# Substitutions in a minibinder against a MobA-like protein

The target is a MobA-like NTP transferase domain-containing protein from Bacillales.

Target sequence: MEAIVLAAGYSSRANAFKMTLPMGQMSVLEQTISKFEGLCSRVIVIAGFQAEIIQEEIAKIISKNSYSFHIKFVYNENFNQGMFHSIQKGCNEVNAPTFFITPGDCPLVKKETVQLLAKHKGDVVIPSFDYKGGHPIKLSSEVKQKILETNPESNLRMVLGGYEKQYMNVDDAGVLMDVDTPEDYRKAIDYNKALNFSK

Starting binder sequence: HRSRGDRFLEEEMEFFREMMREMIDAEISADQIREAWRNFKRSIKELAKQKDDVDMDEFEEDLREFEREVERELREYEREMRRR

Computed backbone of the complex, before any changes:
Amino acid sequence: MEAIVLAAGYSSRANAFKMTLPMGQMSVLEQTISKFEGLCSRVIVIAGFQAEIIQEEIAKIISKNSYSFHIKFVYNENFNQGMFHSIQKGCNEVNAPTFFITPGDCPLVKKETVQLLAKHKGDVVIPSFDYKGGHPIKLSSEVKQKILETNPESNLRMVLGGYEKQYMNVDDAGVLMDVDTPEDYRKAIDYNKALNFSK
Amino acid sequence: HRSRGDRFLEEEMEFFREMMREMIDAEISADQIREAWRNFKRSIKELAKQKDDVDMDEFEEDLREFEREVERELREYEREMRRR
């Protein structure tokens, strides 16, 4: 399997910076990437606005770790034209029959949840907690091809609307949690400590 | 009486102060917090350059003042951690 990690978003609060924030011994971005250990052969990081910050963080991750996957950095020069353009850029790099997509600021999903997603059948598999769909999502190569054939001004929701979505209910609030505000960051730190203590 | 550049920097400074407080409360090392500061500083400089209504000389001067505040807080944090 392969994973697309989206780090190309333009935000009002320097989104690239926030992915480099520390969370334990890792950054937010590394925490997100690490969830694919043992499941993916490649992780494809799509960077855009302030891509050099992301590129430097990836270099640090590679230099200090020997993950079983390769990390590929991809710059999307059209990052300001919407998230779907970044998704298409990532899909062009995918060779595996199934793959994950996740934002780079979602560090709290359990590895067990990602393992369950990897085993779940379907063209579109979405983890759900408290009746809400979250991340990462898992897509088939058929969905990849549809994404690549779709007008870049479209969006992922429209493409997935042509498929039956398989919602996988999980006991994992982390599928819904991202790191955007200082309050989110505090909650993420506390949540991550609680996960590590209980396991 | 303030310019749009002053509002931009004030909002970003408050954001980083809140993040730094959370990092300190979580006992994240001063070295990691300095790295976060360097990434934040580079990020907001780039954003400021893209804004047509920011006086970059005034912005850089105010940013240097804020950096002195950040370093002062980190030195105090380092001293506190050494006493443990």

All structures and changes in binding described here are computational predictions, not experimental observations.

## Design 1: M19R

M19R is predicted to weaken binding severely. In the parent sequence, M19 on the binder's first helix rests against target L21, P182 and Y185. With arginine, the binder has no reliably predicted position on the target, probably because this largely nonpolar patch accommodates a charge poorly. Methionine stays.

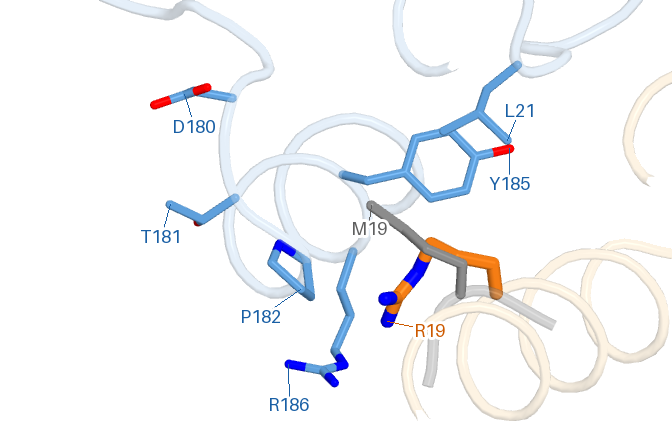
M19R beside target L21, P182 and Y185, with the old side chain in gray, the new one in orange and target residues in blue. Each close-up shows one of several predicted models, with close polar atoms joined by dashes; the description keeps to bonds found in a majority of the models.

## Design 2: E35K/L47N

Together, E35K/L47N are predicted to be damaging. On the binder's second helix, E35 forms a salt bridge with target K60, which lysine replaces with a pairing of like charges. Binder L47 touches target Y10, A14 and F49; asparagine keeps only F49 of these and adds a hydrogen bond to target Q50. Repulsion, lost nonpolar contact or both could be responsible, and neither substitution is kept.

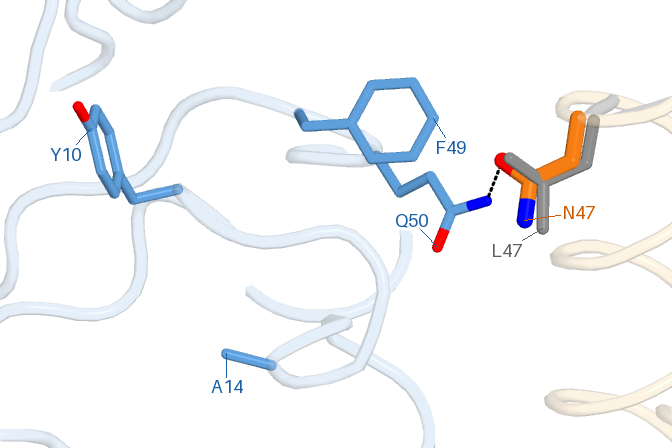
L47N with target Y10, A14, F49 and Q50.

## Design 3: Q32I/R42L

Q32I/R42L, both in the second helix, are predicted to weaken binding. Either residue at binder position 32 contacts target P22. Leucine at 42, however, gives up a salt bridge with target E56 and only grazes target Q50. Binder R38 pairs with E56 instead, apparently without making up the loss. The parent sequence stands.

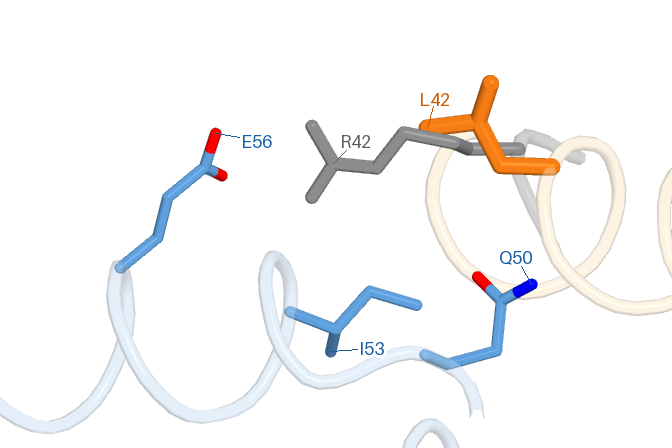
R42L near target Q50, I53 and E56.

## Design 4: Q32E/R42V

Weaker binding is also predicted for Q32E/R42V, and the pair is discarded. Binder E32 still meets target P22, while V42 touches target I53 but cannot pair with E56. Binder E22 also loses contact with target Y185. The results at position 42 suggest that arginine's salt bridge matters, although position 32 changes in both designs.

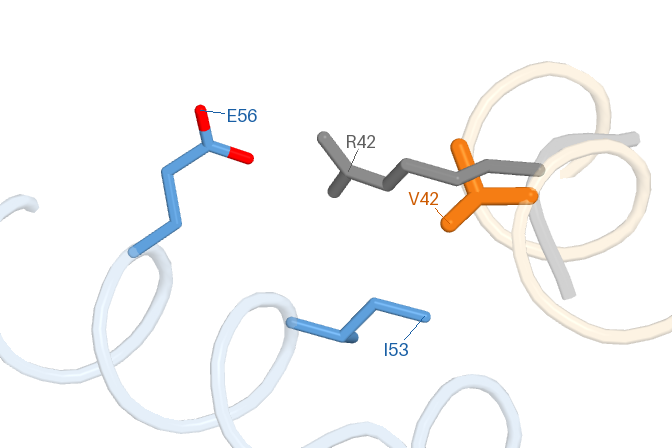
R42V beside target I53 and E56.

## Design 5: S43A

S43A is predicted to be tolerated. Removing the hydroxyl from this second-helix residue costs a hydrogen bond to target Q50, but a backbone hydrogen bond to that residue persists. The hydroxyl therefore seems dispensable. With no clear gain, the parent sequence keeps serine.

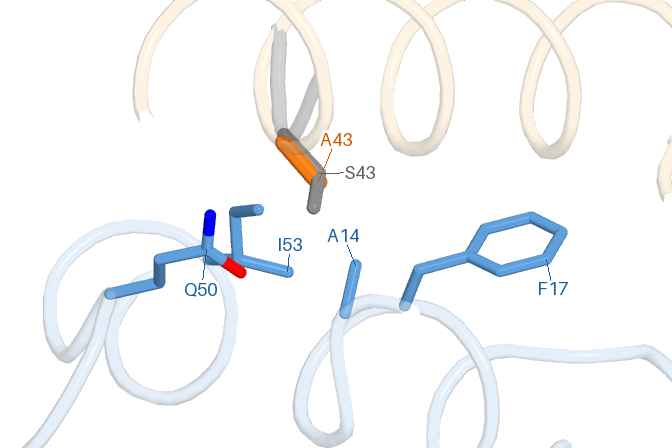
S43A among target A14, F17, Q50 and I53.

## Design 6: F8L/E46I

F8L/E46I is predicted to strengthen binding. On the first helix, binder F8 has no lasting target contact, whereas leucine lies against target R13. On the second, E46 touches target Q50 but sits near the negatively charged target E52. Isoleucine removes that likely repulsion and contacts target F49 as well as Q50. Elsewhere, binder F15 reaches target T181, binder L47 reaches target R13, and binder Q32 hydrogen-bonds to the backbone of target G24.

Either substitution could supply the benefit, and both enter the parent sequence.

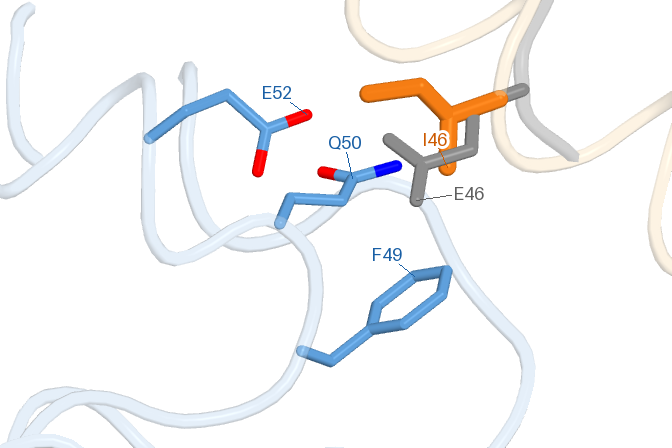
E46I with target F49, Q50 and E52.

## Design 7: E12I

The first-helix substitution E12I is predicted to be damaging. Isoleucine still touches target R13 but cannot reproduce glutamate's salt bridge with it. Binder F15, R42 and L47 also lose contact with target F17, I53 and R13, respectively. The charge pair may help seat the binder, and E12 is retained.

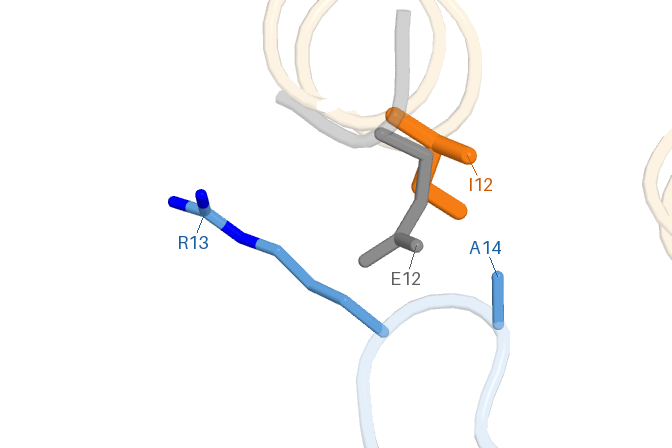
E12I beside target R13 and A14.

## Design 8: E11D

E11D leaves predicted binding essentially unchanged and is not adopted. Binder E11 also forms a salt bridge with target R13, while the shorter aspartate makes no consistent target contact. Neighboring salt bridges to the same arginine thus appear to differ in value.

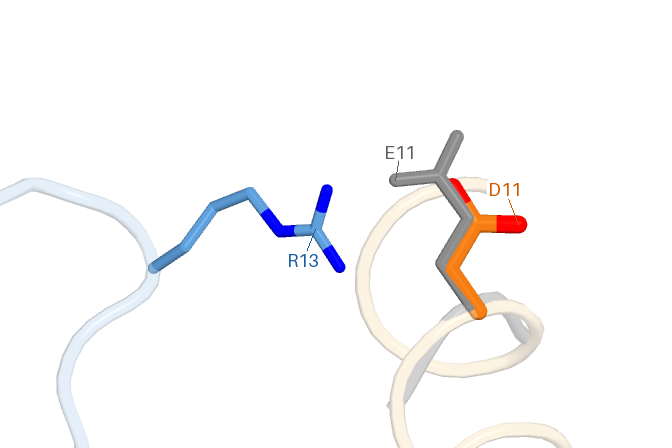
E11D near target R13.

## Design 9: L47W

L47W is predicted to be tolerated, without a clear advantage. Like leucine, tryptophan contacts target R13 and F49. Other contacts shift: binder F40 and S43 gain target A14, for example, while binder Q50 loses target F49. The gains and losses may cancel, and leucine stays.

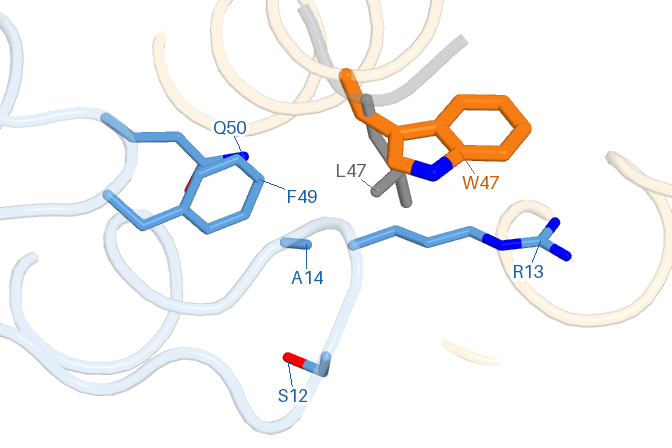
L47W among target S12, R13, A14, F49 and Q50.

## Design 10: E22V

E22V is predicted to be advantageous and joins the parent sequence. On the first helix, binder E22 lies against target Y185 and R186 and forms a salt bridge with the latter. Valine keeps both neighbors but gives up the bridge, so the contacts alone do not explain the gain. A compact nonpolar group may better suit the tyrosine ring and the hydrocarbon portion of arginine.

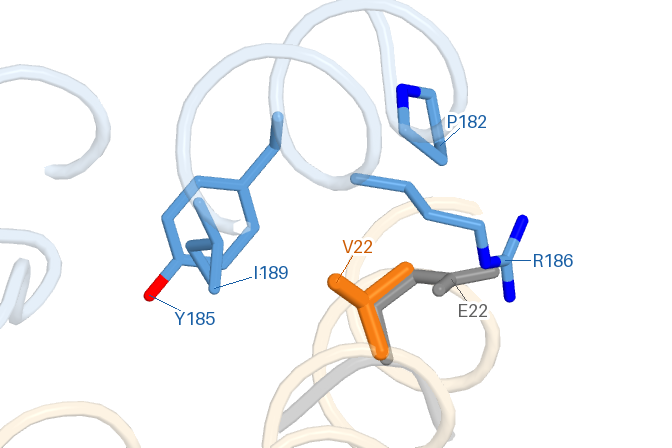
E22V with target P182, Y185, R186 and I189.

## Design 11: V22E/A36L

V22E/A36L is predicted to weaken binding greatly. The restored glutamate touches target P182 and R186 but not Y185. On the second helix, binder A36 only brushes target F17, L21 and P22, whereas leucine presses against F17, T20 and L21. Binder Q32 loses its contacts with target P22 and G24, and binder A26 loses a backbone hydrogen bond to target K193.

Undoing E22V probably explains part of the decline. Extra bulk at position 36 may add to it by displacing the helix, but that substitution is not tested alone. Neither is kept.

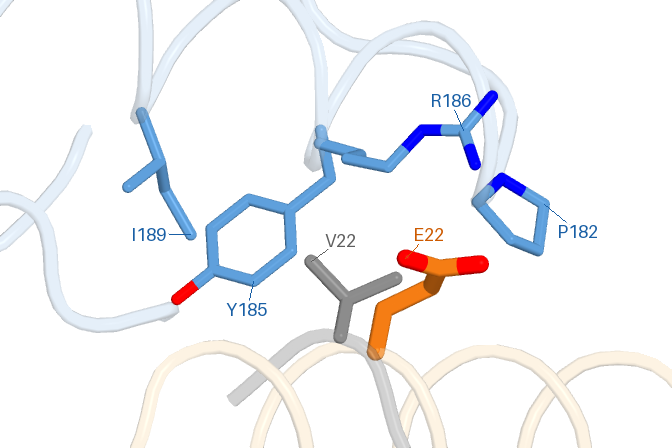
V22E with target P182, Y185, R186 and I189.

## Design 12: S43N

A damaging effect is predicted for S43N. Asparagine preserves the hydrogen bonding to target Q50 and adds packing against it. However, binder E12, A26 and Q32 lose hydrogen bonds to target A14, K193 and G24, respectively. The local contacts do not explain the result, which may reflect a shift in how the binder sits. Serine remains.

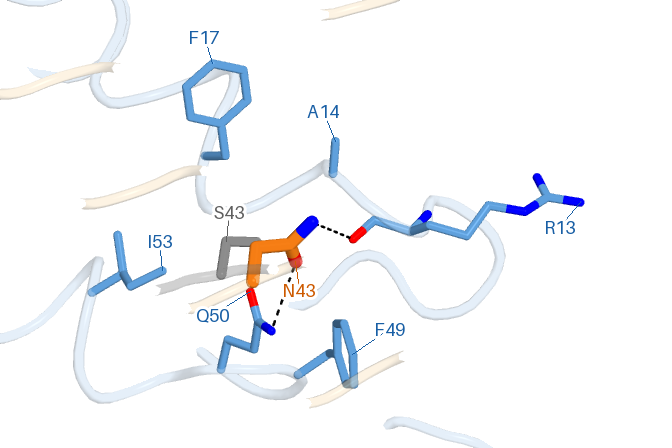
S43N among target A14, F17, F49 and Q50.

## Design 13: L8F/S43E

L8F/S43E is predicted to have little net effect on binding. Binder L8 contacts target S12 and R13, whereas phenylalanine scarcely reaches S12. Glutamate at 43 trades hydrogen bonds with target Q50 for others to the backbone of target N15, A16 and F17, and packs more broadly. Binder A26 and Q32 again lose their hydrogen bonds, so those losses need not signal a weaker design. The substitutions may offset each other, and neither is carried forward.

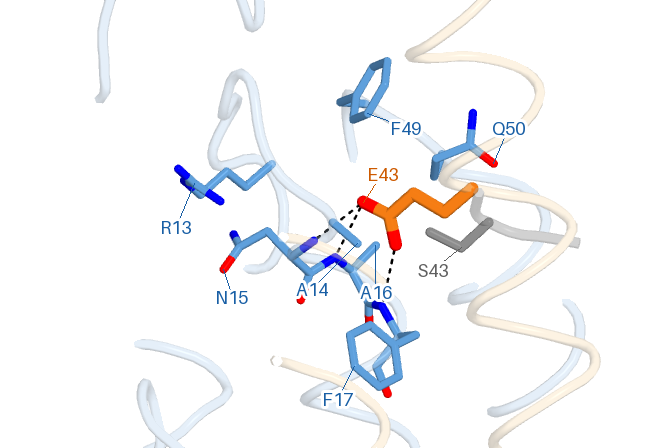
S43E with target A14, N15, A16, F17, F49 and Q50.

## Design 14: F16L/I28E

F16L/I28E is predicted to be highly damaging. On the first helix, binder F16 rests against target F17, which leucine hardly reaches. In the binder's connecting loop, glutamate at 28 keeps isoleucine's contact with target P22 but brings a charge to that nonpolar ring. Lost aromatic packing and a poorly solvated charge are both plausible causes. The parent sequence is unchanged.

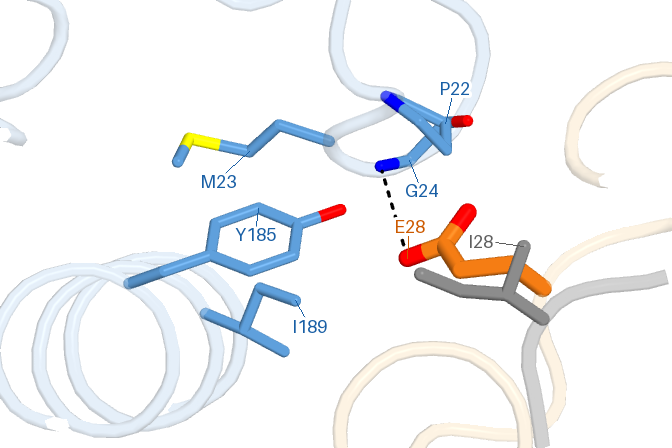
I28E near target P22, G24, Y185 and I189.

## Design 15: S43A

In the parent sequence now carrying F8L/E22V/E46I, S43A is again predicted to be tolerated. Alanine loses the side-chain hydrogen bond to target Q50, keeps the backbone one and touches target A14. This supports the inference that the hydroxyl contributes little, but the substitution is not adopted.

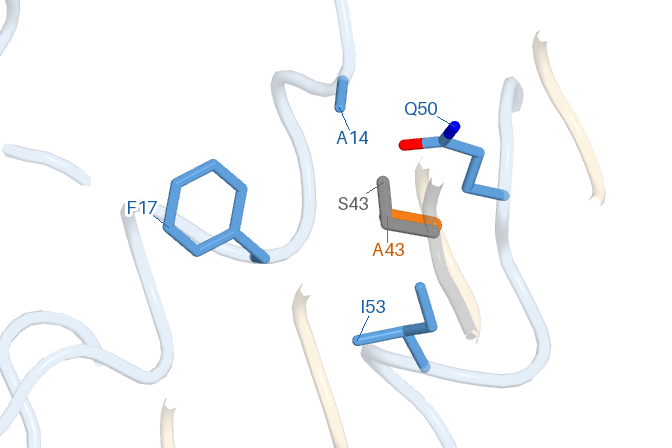
S43A beside target A14, F17, Q50 and I53.

## Design 16: I28V

Predicted binding is about the same with I28V. The smaller valine maintains the loop's contact with target P22, suggesting that isoleucine's extra carbon is unnecessary. The parent sequence keeps isoleucine.

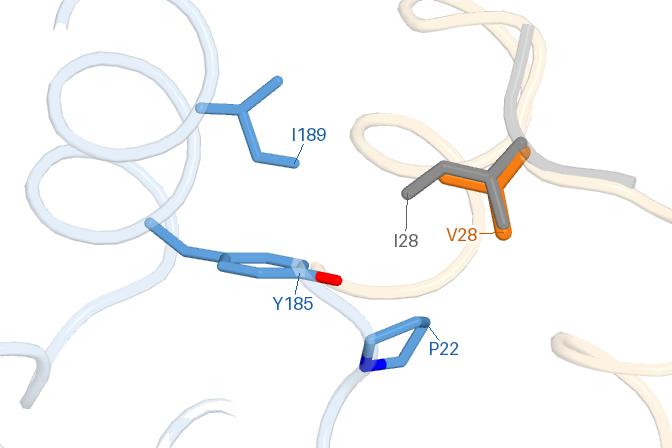
I28V near target P22, Y185 and I189.

## The resulting binder: F8L/E22V/E46I

Design 10 is the best overall and is predicted to bind much more strongly than the starting binder, with a confidently modelled interface.

Final binder sequence: HRSRGDRLLEEEMEFFREMMRVMIDAEISADQIREAWRNFKRSIKILAKQKDDVDMDEFEEDLREFEREVERELREYEREMRRR

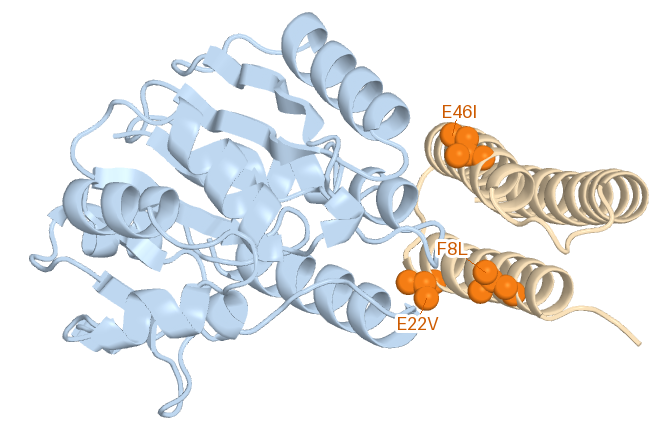
The whole final complex, with the target in pale blue, the binder in pale orange and the side chains of F8L/E22V/E46I as orange spheres.

The predictions favor a nonpolar center, with binder F15, F16, M19, M23 and F40 covering target F17, L21, P22, P182 and Y185. Beside it, they prefer valine to glutamate at binder position 22 and accept isoleucine or valine at 28. Leucine at 8 and isoleucine at 46 are favored as a pair, and position 47 accommodates leucine or tryptophan against target F49.

Around this center, the predictions favor selected charge pairs. The clearest is binder E12 with target R13; support for binder E35 with target K60, and binder R42 with target E56, comes only from paired substitutions. Binder position 11 tolerates losing its salt bridge, and position 43 accepts serine or alanine.

The predictions argue against arginine at binder position 19, isoleucine at 12 and asparagine at 43. With less certainty, they also discourage added bulk at 36, a charge at 28, a small polar residue at 47 and loss of the aromatic ring at 16.